The target was the bacterial HTH-type transcriptional repressor KstR2.

Target sequence: MPTPPSPHHRPKAPDAVRQALLQSASDVISQRGLAGFTVQDVARGAGVSKGALFHHFASKQALLDAALQAVLGQFWDQVQALMQADPEPWGRFSRAYVRATFDNLLDPACDSPGFSLGTCFDSALMTPWRAWLRARLAEHPAETSMPRLLAARCVADGYWLQAYGTPLHGQQRDEAIALSREALRLCTPD

Starting minibinder: MKKKRYINALIYSYEKFEKDKDYYIEVIKNGGSSDIAKRVAKRLAKRSFRRYIRAYRRFIRYLR

A model of the two together, with the target as the first chain:
């Protein structure tokens, strides 16, 4: 079982290249979709050679898996922060889930989800997401089967699955904001 | 109650879609699956996805 490294054992330079590769992979997926994703484009976007990329990731699939895990980790950090800031215990997890989902979709700096409708049938991307989500839901058993809370999360998931590659503008953005308010109402006490 | 019916329809279709995705993933993961089996599993998942999106859109219209 790994232990947290001490400050004396935290190498920086290899982590920087790895992080640049993961960020480039996310960017390429956002811009070109999964079908247009190539190792060559990722290496170019990270400013490294294909050889250097393969030093960090044994395969294109390993790179995709790591990029997904990074996206999932960032999403979960957002959920945890929202929960820690939320004083209302009833529906706390579901509200955080809904808010994090819509915050990402509405954030211009998060230009497009790399994992949208076009990728929902790709087993390489969906298998780790589903296993990861089930483990996280198991930490909140009071909320997992409660119909209002599940419906709120289903609204967030459904909107996310339909959003693809394009920042929300005008009427679409207004509709997303209104929908997020309705979903949040479902997971807030009356 | 009208609201309960919309919620139940959304949840049912969502869970059906999730189950059909699980089946498709299992078929793809087992490298010995025939091309026919892969195609059928994908078609089932796409069908349940369309039903879930339909239930989703009806629920959204009910909310607003």
């Amino acid at each position: 079982m790994p232990t947290p490294p001490s400050p004396h054992h935290r190498p920086k330079a290899p982590d920087a290249v790895r992080q640049a590769l993961l960020q480039s992979a996310s960017d390429v997926i956002s811009q070109r979709g999964l079908a247009g994703f190539t190792v060559q484009d990722v290496a170019r976007g990270a400013g490294v050679s294909k050889g250097a990329l393969f030093h960090h990731f044994a395969s294109k699939q390993a790179l995709l898996d790591a990029a997904l895990q990074a996206v999932l980790g960032q999403f979960w950090d957002q959920v945890q922060a929202l929960m820690q800031a939320d004083p209302e215990p009833w529906g706390r997890f579901s509200r955080a889930y809904v808010r994090a989902t819509f915050d990402n979709l509405l954030d211009p700096a998060c230009d497009s989800p790399g994992f949208s409708l076009g990728t929902c049938f790709d087993s390489a991307l969906m298998t780790p997401w589903r296993a990861w989500l089930r483990a996280r839901l198991a930490e909140h058993p009071a909320e997992t089967s409660m119909p209002r809370l599940l419906a709120a999360r289903c609204v967030a998931d459904g909107y996310w699955l339909q959003a693809y590659g394009t920042p929300l503008h005008g009427q679409q953005r207004d509709e997303a904001i209104a929908l997020s308010r309705e979903a949040l109402r479902l997971c807030t006490p009356d | 109650m009208k609201k309960k019916r919309y919620i139940n329809a959304l949840i049912y279709s969502y869970e059906k879609f999730e189950k059909d995705k699980d089946y498709y993933i299992e078929v793809i993961k087992n490298g010995g699956s025939s091309d026919i089996a892969k195609r059928v599993a994908k078609r089932l998942a796409k069908r349940s996805f369309r039903r879930y999106i339909r239930a989703y859109r009806r629920f959204i219209r009910y909310l607003r």

All structures and binding effects described here were predicted by computer, and none was measured.

The first round tried I11M in the binder's first helix, and it ranked far worse than the starting design, which remained the baseline. Ile11 had rested against the target's Pro147 and Leu150, but with methionine there, no reliable complex emerged. A longer, more flexible side chain may have fitted that hydrophobic patch poorly.

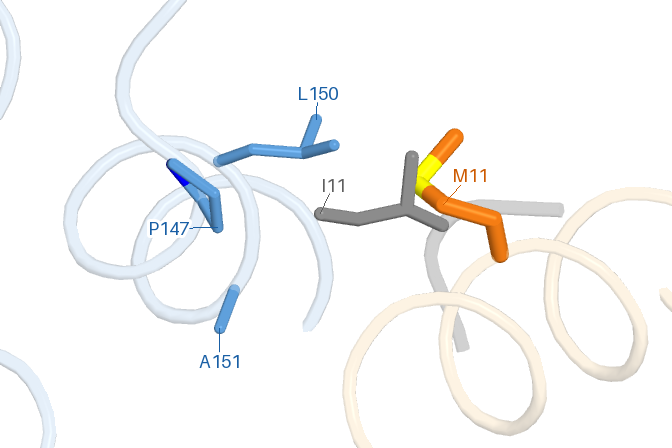
I11M beside target Pro147, Leu150 and Ala151, with the old side chain in gray, the new one in orange and target residues in blue. Each close-up shows one of several predicted models, with close polar atoms joined by dashes; the text follows the consensus of the predictions, so the two can differ.

E18R, further along the same helix, was predicted to be very harmful. Binder Glu18 had formed a salt bridge with target Arg130, and the mutant could not be placed with confidence. Reversing the charge probably turned an attraction into repulsion between two arginines.

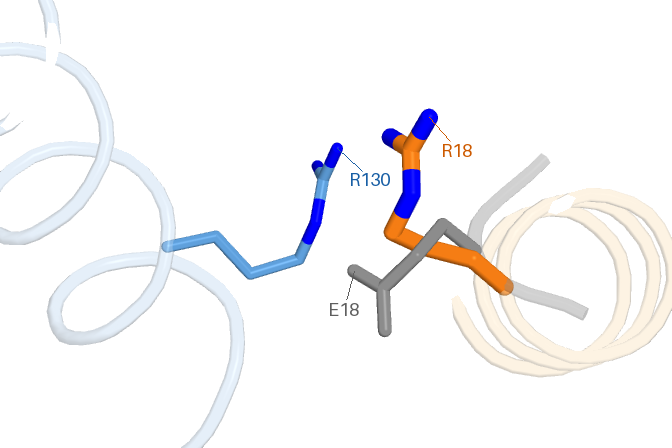
E18R next to target Arg130.

The next round combined Y14R, E18R and D22F, and the predicted effect was strongly negative, leaving the binding mode uncertain. In the baseline, binder Tyr14 lay against target Cys154, while Glu18 paired with target Arg130 and Asp22 with both Arg130 and Arg134. Removing two acids and adding two arginines likely suited this basic surface badly. However, E18R had been damaging alone, so the cost of the other two was unknown.

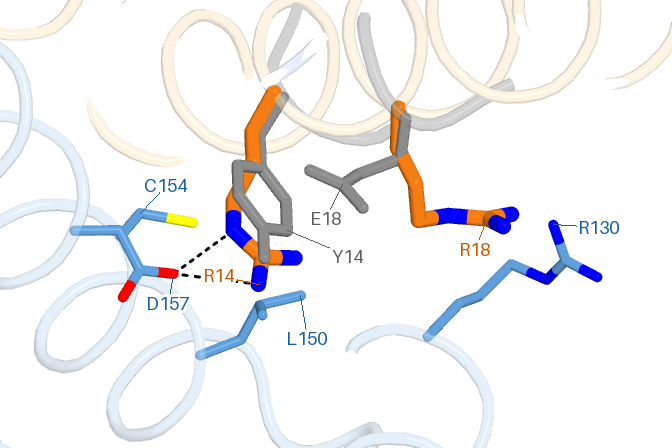
Y14R and E18R with target Arg130, Leu150, Cys154 and Asp157.

F17L, Y52Q and I60L together ranked far worse and gave no dependable structure. Binder Phe17 had leaned on target Phe121. On the binder's second helix, Tyr52 had hydrogen-bonded to the backbone of target Cys154 and Gly158, and Ile60 had touched target Val155 and Leu179. Losing two aromatic rings plausibly left gaps, though no single mutation could be blamed.

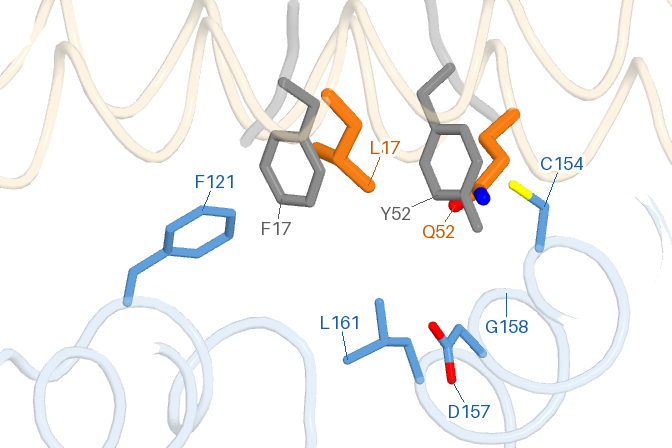
Y52Q and F17L among target Phe121, Cys154, Gly158 and Leu161.

E18Q was predicted to be harmless, ranking about level with the baseline, and was not kept. The salt bridge to target Arg130 became a hydrogen bond from the new glutamine. Set beside E18R, this suggested that position 18 could do without a negative charge as long as it still offered the arginine a polar partner.

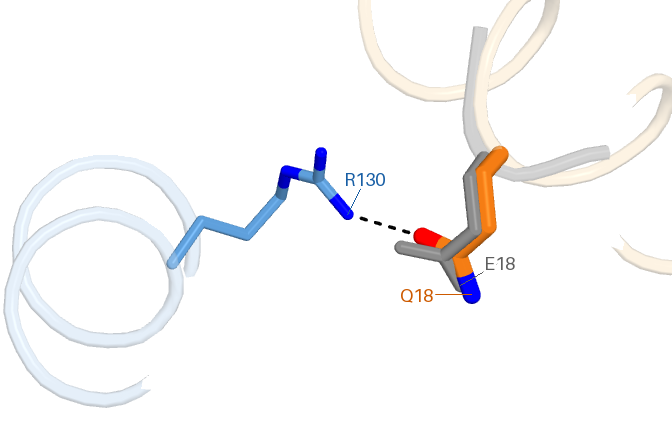
E18Q alongside target Arg130.

With I11V, the predicted effect was neutral, so isoleucine stayed. Valine held on to target Leu150 but lost Pro147, and elsewhere binder Lys21 came to lie against target Arg130. Like isoleucine, valine is compact and branches close to the backbone, which may explain why it was tolerated where methionine was not.

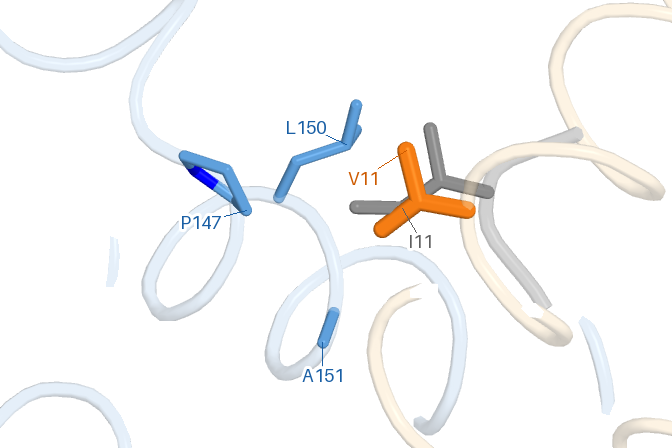
I11V near target Pro147, Leu150 and Ala151.

I53A, in the binder's second helix, ranked far worse. Ile53 had sat against target Gln162, and cutting it back to a methyl group left no convincing bound arrangement. Although its partner was polar, the isoleucine's bulk seemed to matter, perhaps by covering the carbon portion of the glutamine or by bracing the binder itself.

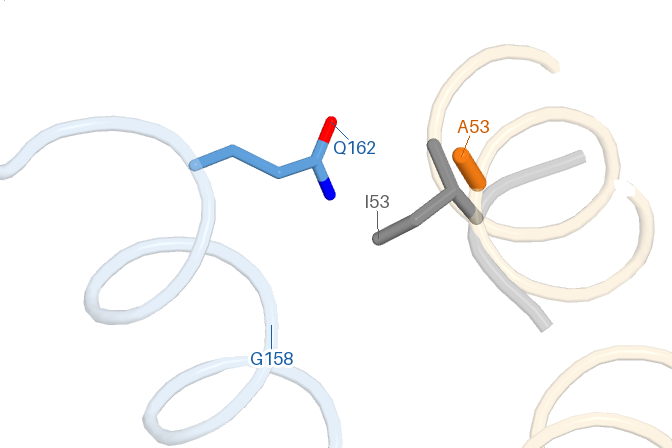
I53A opposite target Gly158 and Gln162.

The predicted effect of F59W was sharply negative. Binder Phe59 had nestled against target Val155 and Leu186, whereas the tryptophan version had no trustworthy position on the target. Both side chains are aromatic, so the likely problem was the size or shape of the double ring.

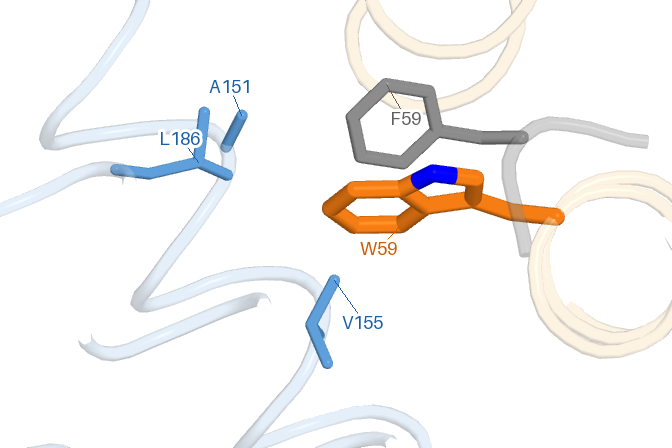
F59W by target Ala151, Val155 and Leu186.

A round combining F17D, K21R and A45L was predicted to be very harmful, and the complex became uncertain. Binder Phe17 had pressed on target Phe121, which Ala45 only grazed, and binder Lys21 had sat near the like-charged target Arg130. Aspartate put a charge where two rings had met, arginine preserved the possible repulsion, and leucine added bulk. Any of these could have contributed.

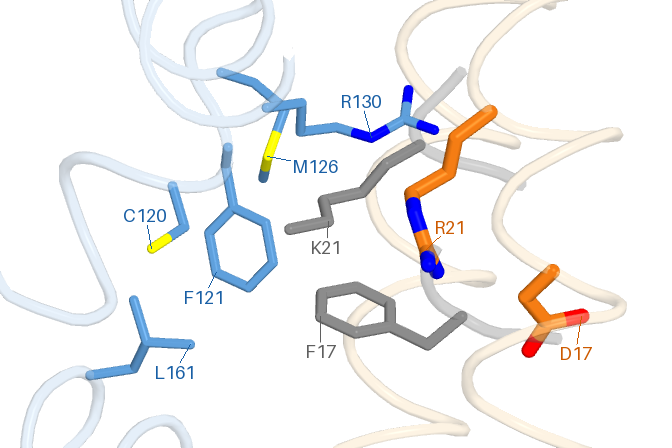
K21R and F17D with target Phe121, Met126, Arg130 and Leu161.

I28V, in the binder's first helix, ranked better and became the new baseline. Valine touched target Ser123 just as isoleucine had. Elsewhere, binder Tyr14 gained a contact with target Leu150 and binder Lys21 with target Arg130, while binder Ile60 lost target Val155. The smaller residue may have let the binder settle differently, but the local contact did not explain the gain.

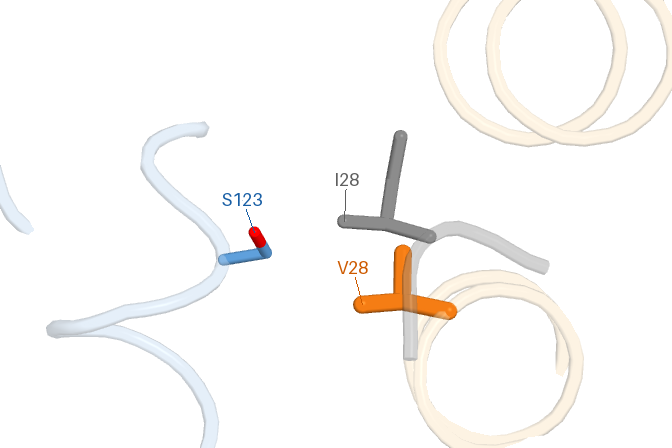
I28V beside target Ser123.

Y56L, on the second helix, was predicted to be helpful and was carried forward. Tyr56 had covered target Val155, Gly158 and Tyr159 and hydrogen-bonded to the backbone of Val155 and Tyr159. Leucine gave up those bonds but kept the packing. Binder Lys3 also gained a salt bridge with target Glu182, and binder Ile11 and Tyr52 picked up packing against target Ala151 and Cys154, respectively. In exchange, binder Ile7 and Leu10 let go of Ala151, and Phe59 left target Leu186. Hydrophobic fit apparently mattered more here than hydrogen bonding.

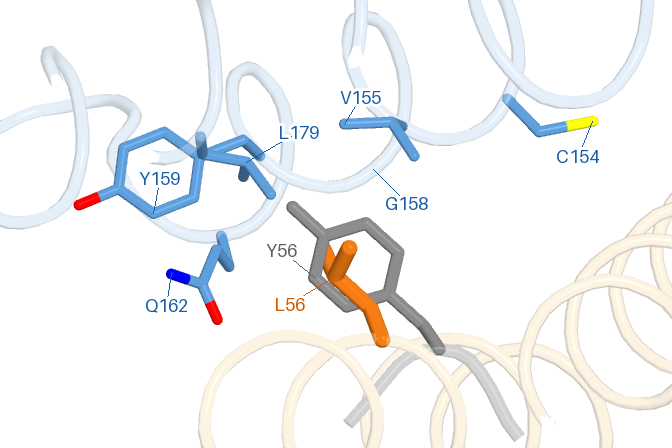
Y56L amid target Val155, Gly158, Tyr159 and Gln162.

At the same position, L56V ranked worse, so leucine stayed. Valine only brushed target Val155, Gly158 and Tyr159, where leucine had made full contact. The packing lost in the previous round returned, but the salt bridges from binder Lys3 to target Glu182 and from binder Arg57 to target Glu175 disappeared. Valine was probably too short to reach across.

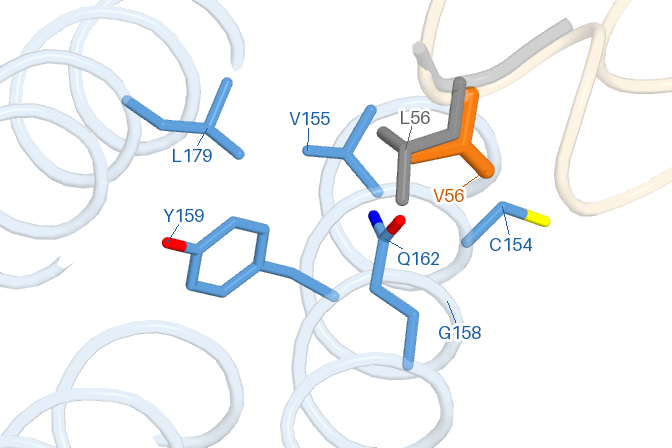
L56V facing target Val155, Gly158, Tyr159 and Gln162.

L10R, A45S and R57F came as a set, with a strongly negative predicted effect and no reliable complex. In the baseline, binder Leu10 touched target Cys154 and Val155, Ala45 now lay against target Phe121, and Arg57 paired with target Glu175. The set made two nonpolar contact residues charged or polar and removed a salt bridge. Each was a plausible cost, but their shares could not be separated.

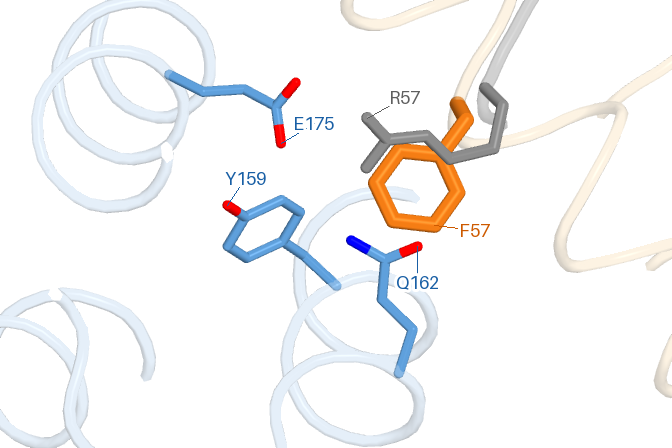
R57F, laid onto the earlier design's pose, with target Tyr159, Gln162 and Glu175.

Near the binder's C-terminus, L63N ranked about the same and was not adopted. Asparagine rested on target Glu182 as leucine had, while binder Phe49 gained target Cys120 and binder Tyr24 lost target Ser123. This position did not appear to need a hydrophobic side chain.

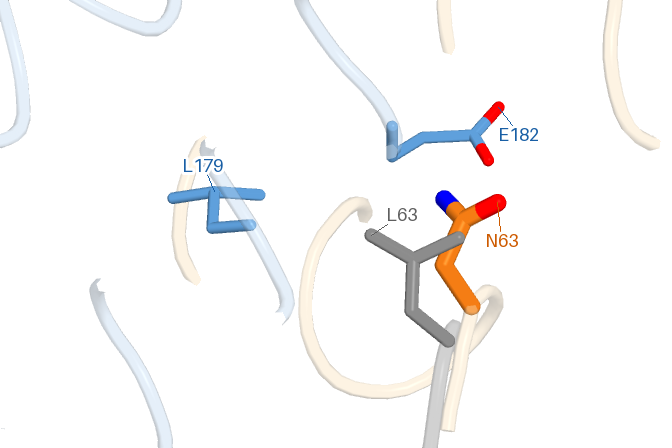
L63N close to target Leu179 and Glu182.

K21L, Y24W and L63I were together predicted to be helpful, and all three joined the baseline. Leu21 kept lysine's contacts with target Met126 and Arg130, added Trp129, and removed a positive charge from beside that arginine. Trp24 spread over target Phe121 and Asp122 as well as Ser123 and Met126, which tyrosine had already reached. Ile63 added target Leu179 to the existing contact with Glu182. Elsewhere, binder Lys42 gained a hydrogen bond to the backbone of target Phe121, though binder Arg57 lost its salt bridge. Broader packing and less repulsion could explain the gain, but none of these mutations was tested alone.

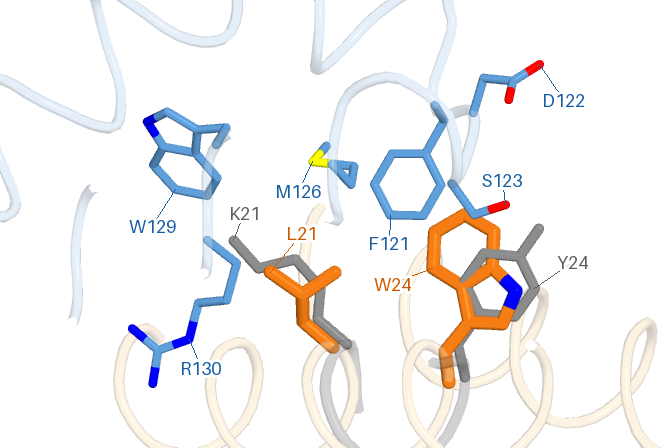
Y24W and K21L against target Phe121, Asp122, Ser123, Met126, Trp129 and Arg130.

That design was the best overall. Carrying K21L, Y24W, I28V, Y56L and L63I, it ranked far better than the start, and its interface was predicted with confidence.

Final minibinder: MKKKRYINALIYSYEKFEKDLDYWIEVVKNGGSSDIAKRVAKRLAKRSFRRYIRALRRFIRYIR

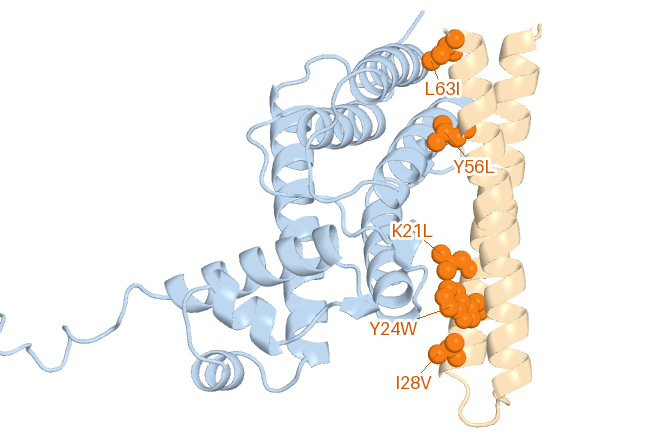
The whole final complex, with the target in pale blue, the binder in pale orange and the side chains that differ from the start as orange spheres.

Against KstR2, the predictions favored well-fitted hydrophobic packing in two regions. Around target Phe121 and Met126, the best design used aromatic residues at binder positions 17, 24 and 49, with leucine at 21. Along the target helix from Pro147 to Gln162, it used Leu10, Tyr14, a compact branched residue at 11, tyrosine at 52 for backbone hydrogen bonds, isoleucine at 53 and phenylalanine at 59. Leucine was preferred to both tyrosine and valine at 56, and valine to isoleucine at 28, while position 63 seemed forgiving.

The predictions also favored suitable partners for target Arg130 and Arg134: glutamate or glutamine at binder position 18, with Asp22 retained alongside. The clearest things to avoid were arginine at 18, methionine at 11, tryptophan at 59, and side chains too short to reach at 53 and 56. Charges at the hydrophobic positions 10, 14 and 17 also looked unfavorable, though that evidence came only from combined mutations.